Fitting a nanobody to an acyl carrier protein

An acidic surface with exposed hydrophobic side chains poses a double problem: a binder must cover the greasy parts while leaving nearby charges with water or a suitable partner. The acyl carrier protein of Fructilactobacillus presents such a site across its helices and an adjoining loop. All structures here are computed, so every effect on binding is a prediction rather than a measurement.

Target sequence: MDDKKVFLSVVQTVCNQFNVDAALVSPKTDFNKDLGADFVDLAKFIVEIEDEFGDVIPNDAAERIQTVNDLVNVIVESTNKKRKK

Starting nanobody: EVQLVESGGGLVQPGGSLTLSCAASGFTPTYSAEAWYRQAPGKKRELVAAIFRSGLLMYMDSVKGRFTISRDNAKNSVYLQMNSLRAEDTAVYYCARYSRERDEFDSWGQGTLVTVSS

A model of the two together, with the target as the first chain:
């Protein structure tokens, strides 16, 4: 899955979950600082991401995720590793 | 209808440990995550830890490194291992499951009280 398709899907999920316009979401959008996500909001968002992409967020990567682009990179990296099988 | 029963609470000294258990019984609908919440007297209920369908784990910052959530699917149970307990961890602890149908973490039962005191 290429990073553009992943980015667009993540943006759609952000817009739906946080009721924001796609024009206001960028790769640098911060889930906490820009979207105001509390811990429960993040947990609900993770449910949706896993429904969409499956098991794509390793525990060793979770603390690196602050922005939309951080999440996109993690998803792309995870899906590329699964493709090599 | 699923019923969740929390157990394992008690009185413990600061620095001590407890293992909380959450056993599920009855109808078990599809769910996407399981979690522990806690509520101290006079405070809002807060999400402490979650384990997702994939096995991904999330912890609130103040418990990271001290608490471990785990799951035993064969026993339909979720656990919270609490180490290095502090007075601030004193609360009633509830387990909950995230329902995609209700788009919400649910709580059942009365919870289990954890008191951390000298």
């Amino acid at each position: 899955m290429d990073d553009k398709k992943v980015f667009l899907s993540v943006v759609q999920t952000v817009c739906n979950q946080f009721n924001v316009d796609a024009a206001l979401v960028s790769p640098k959008t911060d889930f906490n600082k820009d979207l105001g996500a509390d811990f429960v909001d993040l947990a609900k968002f993770i449910v949706e991401i896993e429904d969409e992409f499956g098991d794509v967020i390793p525990n060793d990567a979770a603390e690196r995720i602050q922005t939309v682009n951080d999440l996109v990179n993690v998803i792309v990296e995870s899906t590329n590793k699964k493709r090599k099988k | 209808e699923v019923q969740l029963v929390e157990s394992g609470g008690g009185l413990v000294q600061p620095g001590g440990s407890l293992t909380l258990s959450c056993a599920a019984s009855g109808f078990t609908p599809t769910y996407s995550a399981e979690a522990w919440y806690r509520q101290a007297p006079g405070k809002k209920r807060e999400l402490v830890a979650a384990i997702f369908r994939s096995g991904l784990l999330m912890y609130m910052d103040s418990v990271k490194g001290r608490f471990t959530i785990s799951r035993d699917n064969a026993k339909n149970s979720v656990y919270l291992q609490m180490n290095s307990l502090r007075a601030e961890d004193t609360a009633v602890y509830y387990c909950a499951r995230y329902s995609r149908e209700r788009d919400e973490f649910d709580s059942w039962g009365q919870g289990t009280l954890v008191t951390v005191s000298s």

Numbering is sequential along each chain, not an antibody scheme, and residues belong to the binder unless marked as the target's. Initially, Leu47, Met58 and Met60 gather around target Phe39, all three CDR loops reach target Val47, and Arg100 pairs with target Glu48 and Asp51. Each round alters the incumbent, the best design so far, and is judged against it.

Round 1 makes p.Ala33Leu in CDR1, where alanine only grazes target Val47. The change is predicted to be advantageous and joins the incumbent. Leucine rests against that valine, and Phe52 gains contact with target Glu50, although Phe105 leaves target Ala43. The longer hydrophobic side chain probably fills space that a methyl group cannot.

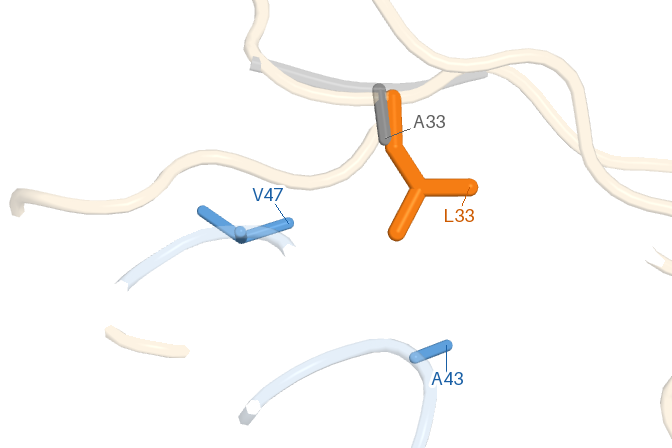
The p.Ala33Leu change beside target Ala43 and Val47, with the old side chain gray, the new one orange and target residues blue. The close-ups each come from a single predicted structure, whose polar contacts are dashed; a bond that most other predictions lack is treated as absent in the text.

Round 2 tries p.Glu34Ile at the next position, which has no lasting target contact. It is predicted to be damaging and is dropped. Isoleucine makes no steady contact either, but Ser32 loses target Val47 and Asp103 approaches the like-charged target Glu48, suggesting an indirect effect.

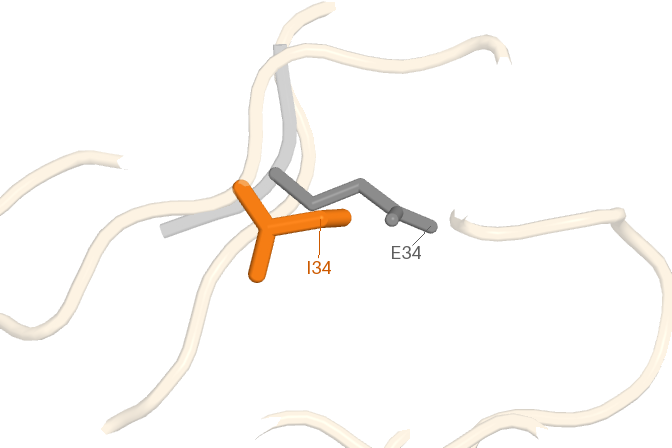
The p.Glu34Ile change, with no target residue near enough to draw.

Round 3 brings p.Phe52His to CDR2, where phenylalanine lies against target Ala43, Ile46, Val47 and Glu50. This is predicted to be severely damaging, so Phe52 stays. No reliable bound arrangement emerges. Histidine's smaller, more polar ring is probably a poor cover for this largely hydrophobic helix face.

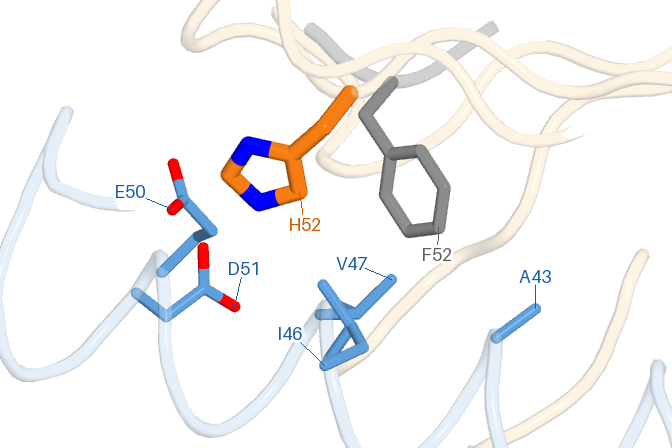
The p.Phe52His change among target Ala43, Ile46, Val47 and Glu50.

Round 4 combines p.Phe52Asp, on that same face, with p.Arg100Leu in CDR3, where arginine touches target Val47 and forms salt bridges with target Glu48 and Asp51. The pair is predicted to be highly damaging and is discarded. The binder cannot be placed with confidence. Adding an acid and removing a base plausibly both disagree with an acidic target, though their shares cannot be separated.

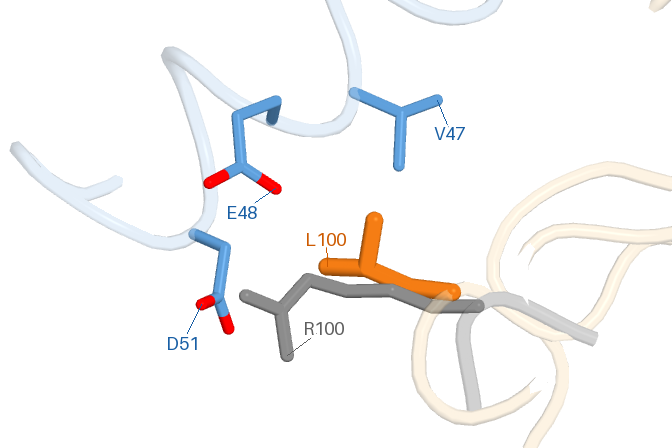
The p.Arg100Leu change near target Val47, Glu48 and Asp51.

Round 5 pairs p.Ser54Gly with p.Asp103Glu. The CDR2 serine hydrogen-bonds to target Glu50 and touches target Asp55, while the CDR3 aspartate brushes target Lys44. Together they are predicted to be advantageous, and both carry forward. Gly54 bonds to target Glu50 through its backbone, and Glu103 remains peripheral. Arg53 gains a hydrogen bond to the backbone of target Glu50 and a salt bridge with target Asp55, while Gly55 and Leu57 each lose a bond to target Asn59. Glycine may let the loop settle differently, but neither change is tested alone.

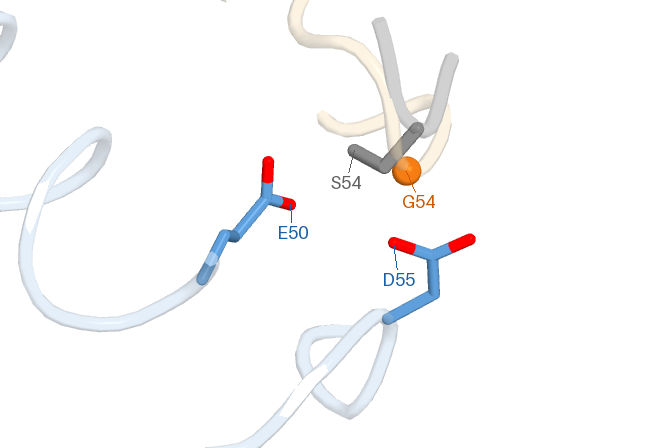
The p.Ser54Gly change beside target Glu50 and Asp55.

Round 6 alters CDR2 with p.Phe52Met, p.Arg53Asn and p.Gly55Leu. Phe52 covers the helix, Arg53 holds target Glu50 and Asp55, and Gly55 skims target Asn59. The set is predicted to be strongly damaging, and the incumbent stands. Without a dependable model of the complex, losing the ring and the salt bridge is only a plausible explanation.

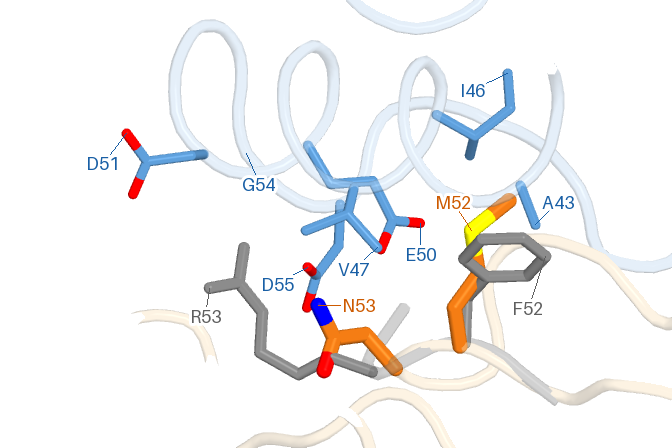
The p.Phe52Met and p.Arg53Asn changes near target Ile46, Val47, Glu50 and Asp55.

Round 7 joins p.Thr28Ile to p.Glu34Ile, at CDR1 positions that make no consistent target contact. This is predicted to be very damaging, and neither is kept. Both isoleucines also lack steady contacts. Ala50 reaches target Phe39, but Ser32, Leu47 and Met60 lose target Val47, Val40 and Phe39 respectively, and Glu103 nears target Glu48. The binder seems to sit differently on the site.

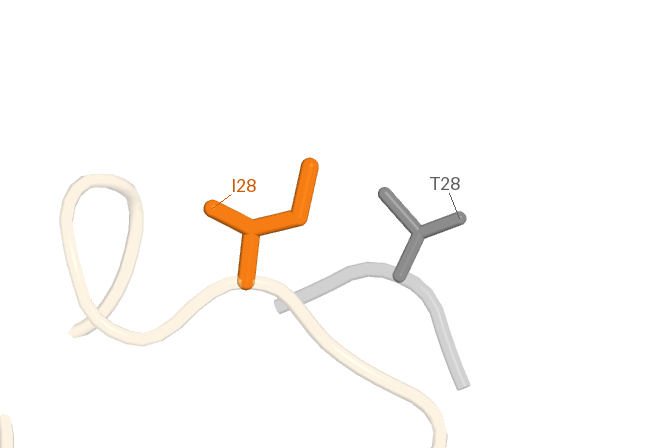
The p.Thr28Ile change, with no target residue within drawing range.

Round 8 applies p.Thr28Ile, p.Pro29Ser and p.Glu34Ile, again replacing residues without steady target contacts. The trio is predicted to be advantageous and enters the incumbent. None of the new residues engages the target, but Ala50 meets target Phe39 without the previous losses. Only p.Pro29Ser separates this design from round 7, so it makes the difference in this background. Removing proline may relax CDR1, although the contacts do not establish why it helps.

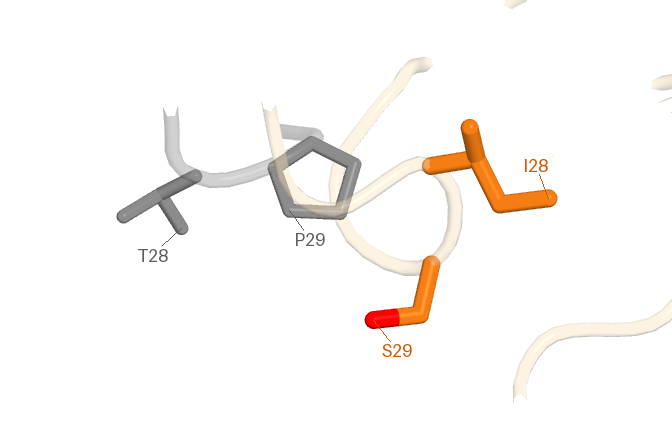
The p.Thr28Ile and p.Pro29Ser changes, with no target residue close enough to show.

Round 9 tests p.Leu57Asn in CDR2, where leucine shares a backbone-to-backbone hydrogen bond with target Asn59. Predicted to be damaging, it is set aside. Asn57 still bonds to that residue, but Arg53 loses its salt bridge and Leu56 leaves target Ala61 and Ala62. The cost may lie in disturbing these neighbors.

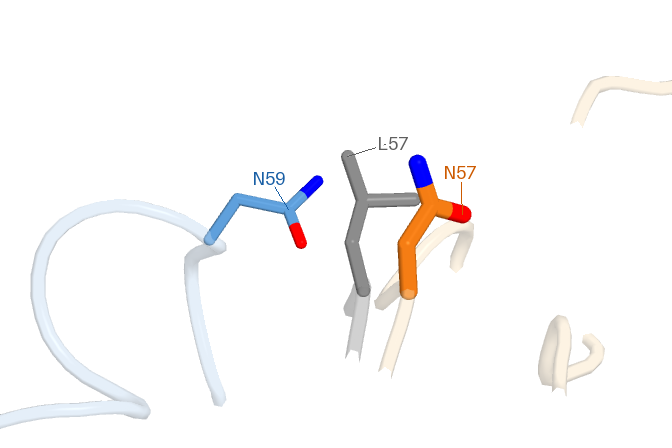
The p.Leu57Asn change beside target Asn59.

Round 10 makes p.Arg53Lys, p.Gly54Lys and p.Tyr98Ser. The first two positions hold target Glu50 and Asp55 between them, and the CDR3 tyrosine leans on target Lys44 and Val47. The combination is predicted to be severely damaging and is rejected. Its placement is uncertain, but lysine may crowd the turn at position 54, and serine offers far less surface than tyrosine.

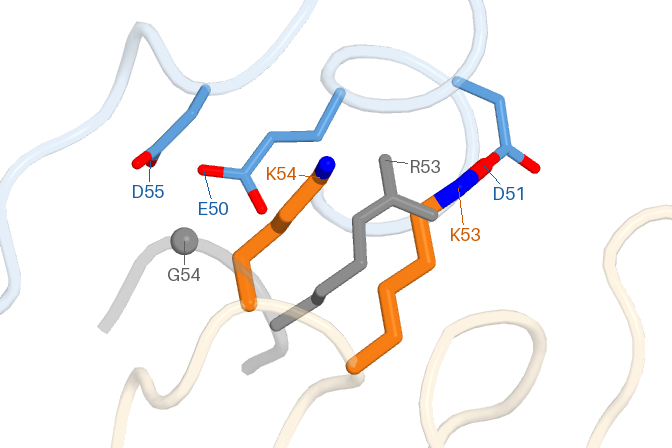
The p.Gly54Lys and p.Arg53Lys changes near target Glu50, Asp51 and Asp55.

Round 11 introduces p.Phe52Arg, p.Gly54Leu and p.Leu56Ser. Phe52 covers the helix, Gly54 bonds to target Glu50, and Leu56 nestles against target Ile57, Ala61 and Ala62. These are predicted to be highly damaging, leaving the incumbent in place. No convincing complex results, perhaps because two hydrophobic anchors turn polar at once.

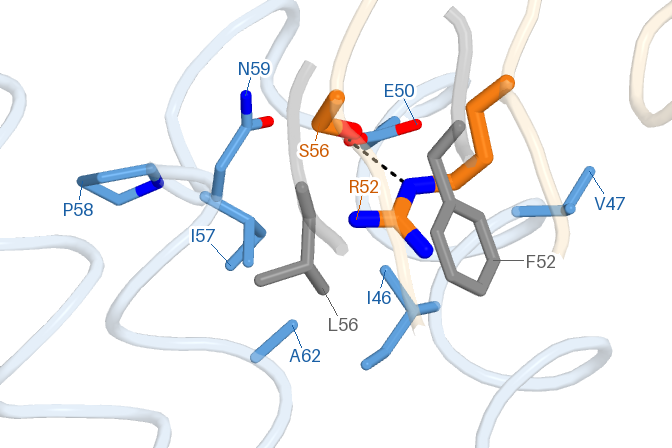
The p.Phe52Arg and p.Leu56Ser changes near target Ile46, Val47, Ile57 and Ala62.

Round 12 combines p.Phe52Thr with the reversions p.Gly54Ser and p.Glu103Asp, at positions that respectively cover the helix, bond to target Glu50 and graze target Lys44. The result is predicted to be strongly damaging and is not retained. Thr52 and Ser54 hydrogen-bond to target Glu50 and Asp103 pairs with target Lys44, but the ring's hydrophobic contacts and both Arg53 interactions vanish. The new polar contacts apparently cannot repay those losses.

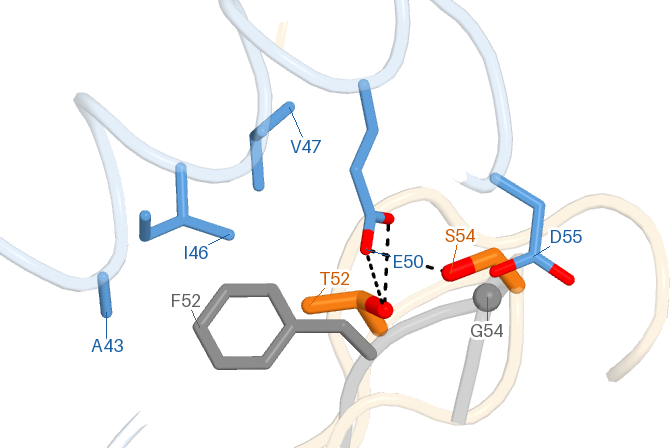
The p.Phe52Thr and p.Gly54Ser changes near target Ile46, Val47, Glu50 and Asp55.

Round 13 tries p.Leu56Trp, p.Met58Tyr and p.Arg100Val. Leu56 meets the target loop, Met58 touches target Phe39 and Leu42, and Arg100 pairs with the helix's acids. This set is predicted to be very damaging and is dropped. The modeled binding position is unreliable; bulky rings may not fit, and valine cannot form salt bridges.

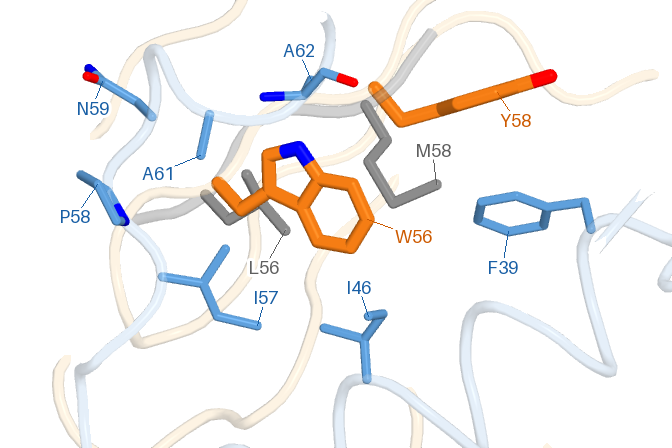
The p.Leu56Trp and p.Met58Tyr changes near target Phe39, Ile57, Ala61 and Ala62.

Round 14 makes p.Phe52Met and p.Leu56Asn, replacing the residues against target Ile46 and Ile57 respectively. The pair is predicted to be severely damaging, so the incumbent holds. No trustworthy complex is available to inspect. Flexible methionine may substitute poorly for a flat ring, and asparagine puts an amide against nonpolar groups.

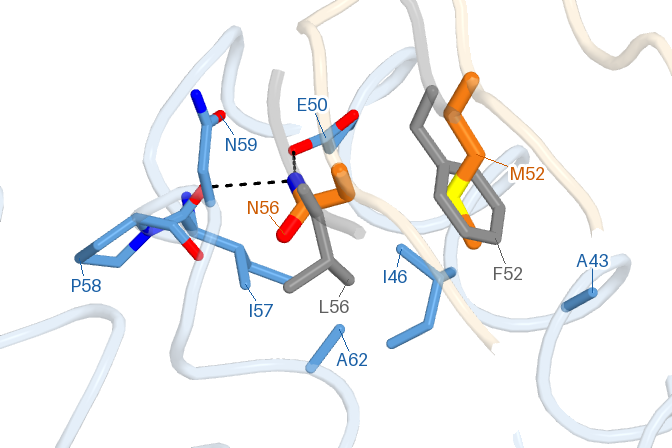
The p.Leu56Asn and p.Phe52Met changes near target Ala43, Ile46, Ile57 and Ala62.

Round 15 applies p.Leu56Thr alone, where leucine contacts target Ile57, Ala61 and Ala62. It is predicted to be damaging, and leucine stays. Threonine still touches target Ile57 and hydrogen-bonds to the backbone of target Pro58 and Asn59, but no longer reaches the alanines. Leucine's hydrophobic reach seems worth more than these bonds.

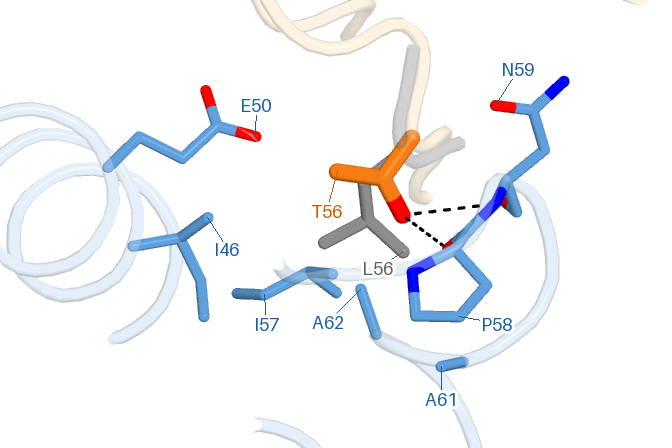
The p.Leu56Thr change among target Ile57, Pro58, Asn59, Ala61 and Ala62.

Round 16 tests p.Leu57Arg, at the residue whose backbone pairs with that of target Asn59. The change is predicted to be tolerated, with no clear gain, so the incumbent remains. The backbone pairing survives, which may explain why such a different side chain is acceptable, although round 9 shows that not every replacement is.

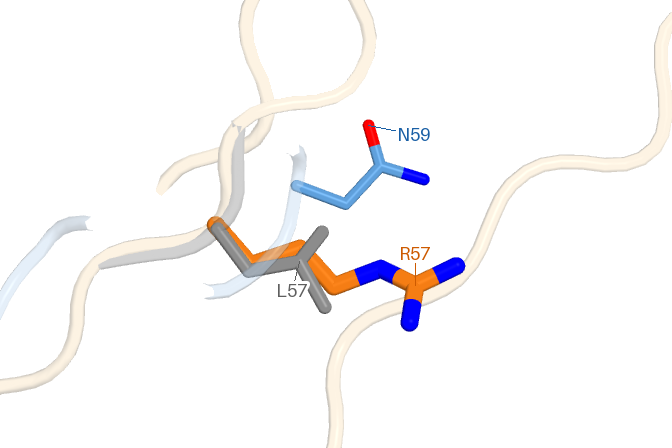
The p.Leu57Arg change beside target Asn59.

Round 17 couples p.Ser32Thr, at a CDR1 contact with target Val47, to p.Leu56Lys, at the hydrophobic contact with the target loop. They are predicted to be highly damaging and are discarded. Thr32 keeps its contact. Lys56 leaves the alanines and forms salt bridges with target Glu50 and Asp55, while Arg53 loses both of those partners. Lysine may simply displace arginine at the expense of packing.

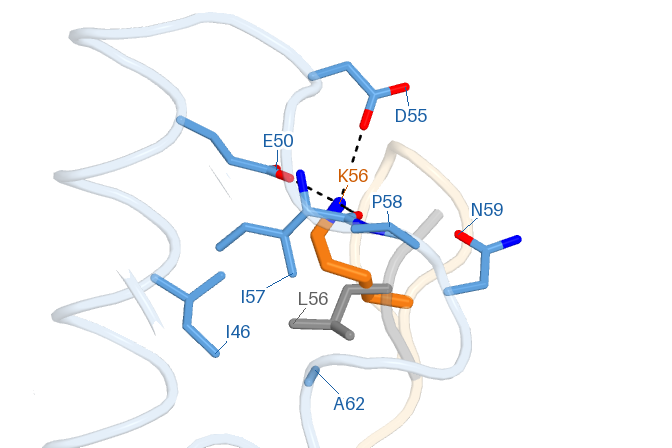
The p.Leu56Lys change near target Glu50, Asp55, Ile57 and Asn59.

Round 18 makes p.Gly55Asp and p.Leu56Arg, where glycine skims target Asn59 and leucine rests on target Ile57, Ala61 and Ala62. Predicted to be strongly damaging, the pair is rejected. No bound arrangement is credible, possibly because the loop loses both a flexible glycine and a nonpolar anchor.

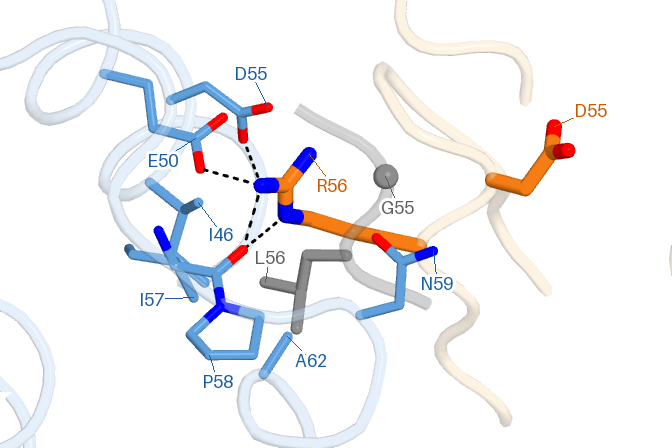
The p.Leu56Arg and p.Gly55Asp changes near target Glu50, Asp55, Ile57 and Asn59.

The best design is the incumbent from round 8, predicted to be far better than the start. It carries p.Thr28Ile, p.Pro29Ser, p.Ala33Leu, p.Glu34Ile, p.Ser54Gly and p.Asp103Glu.

Final nanobody: EVQLVESGGGLVQPGGSLTLSCAASGFISTYSLIAWYRQAPGKKRELVAAIFRGGLLMYMDSVKGRFTISRDNAKNSVYLQMNSLRAEDTAVYYCARYSREREEFDSWGQGTLVTVSS

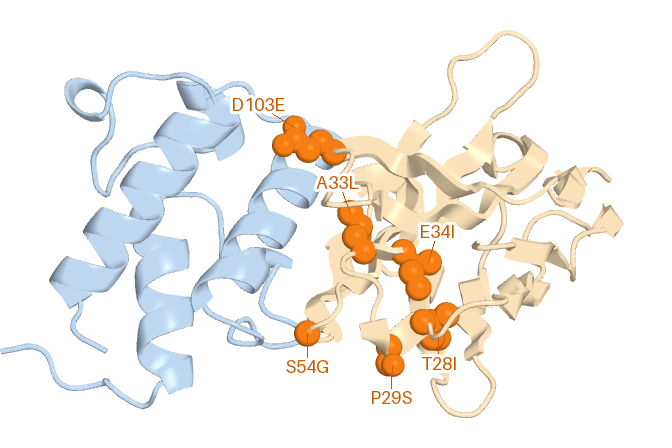
The whole final complex, with the target pale blue, the binder pale orange and side chains that differ from the start as orange spheres.

For this target, the predictions favor a hydrophobic center with charged partners at its rim. The center wants phenylalanine at 52 and leucine at 33 over target Ala43 and Val47, with Tyr98 alongside, and leucine at 56 against target Ile57, Ala61 and Ala62. Leu47, Ala50, Met58 and Met60 surround target Phe39. At the rim, Arg53 pairs with target Asp55, Arg100 with target Glu48 and Asp51, and Lys64 with target Glu63, though none of these basic residues is tested alone. Gly54 and Leu57 contribute backbone hydrogen bonds, and serine is preferred to proline at 29 when positions 28 and 34 are isoleucine.

The predictions disfavor replacing Phe52, putting polar or charged side chains at 56, and trading hydrophobic packing for extra hydrogen bonds or salt bridges, even when the added charge complements the acidic target.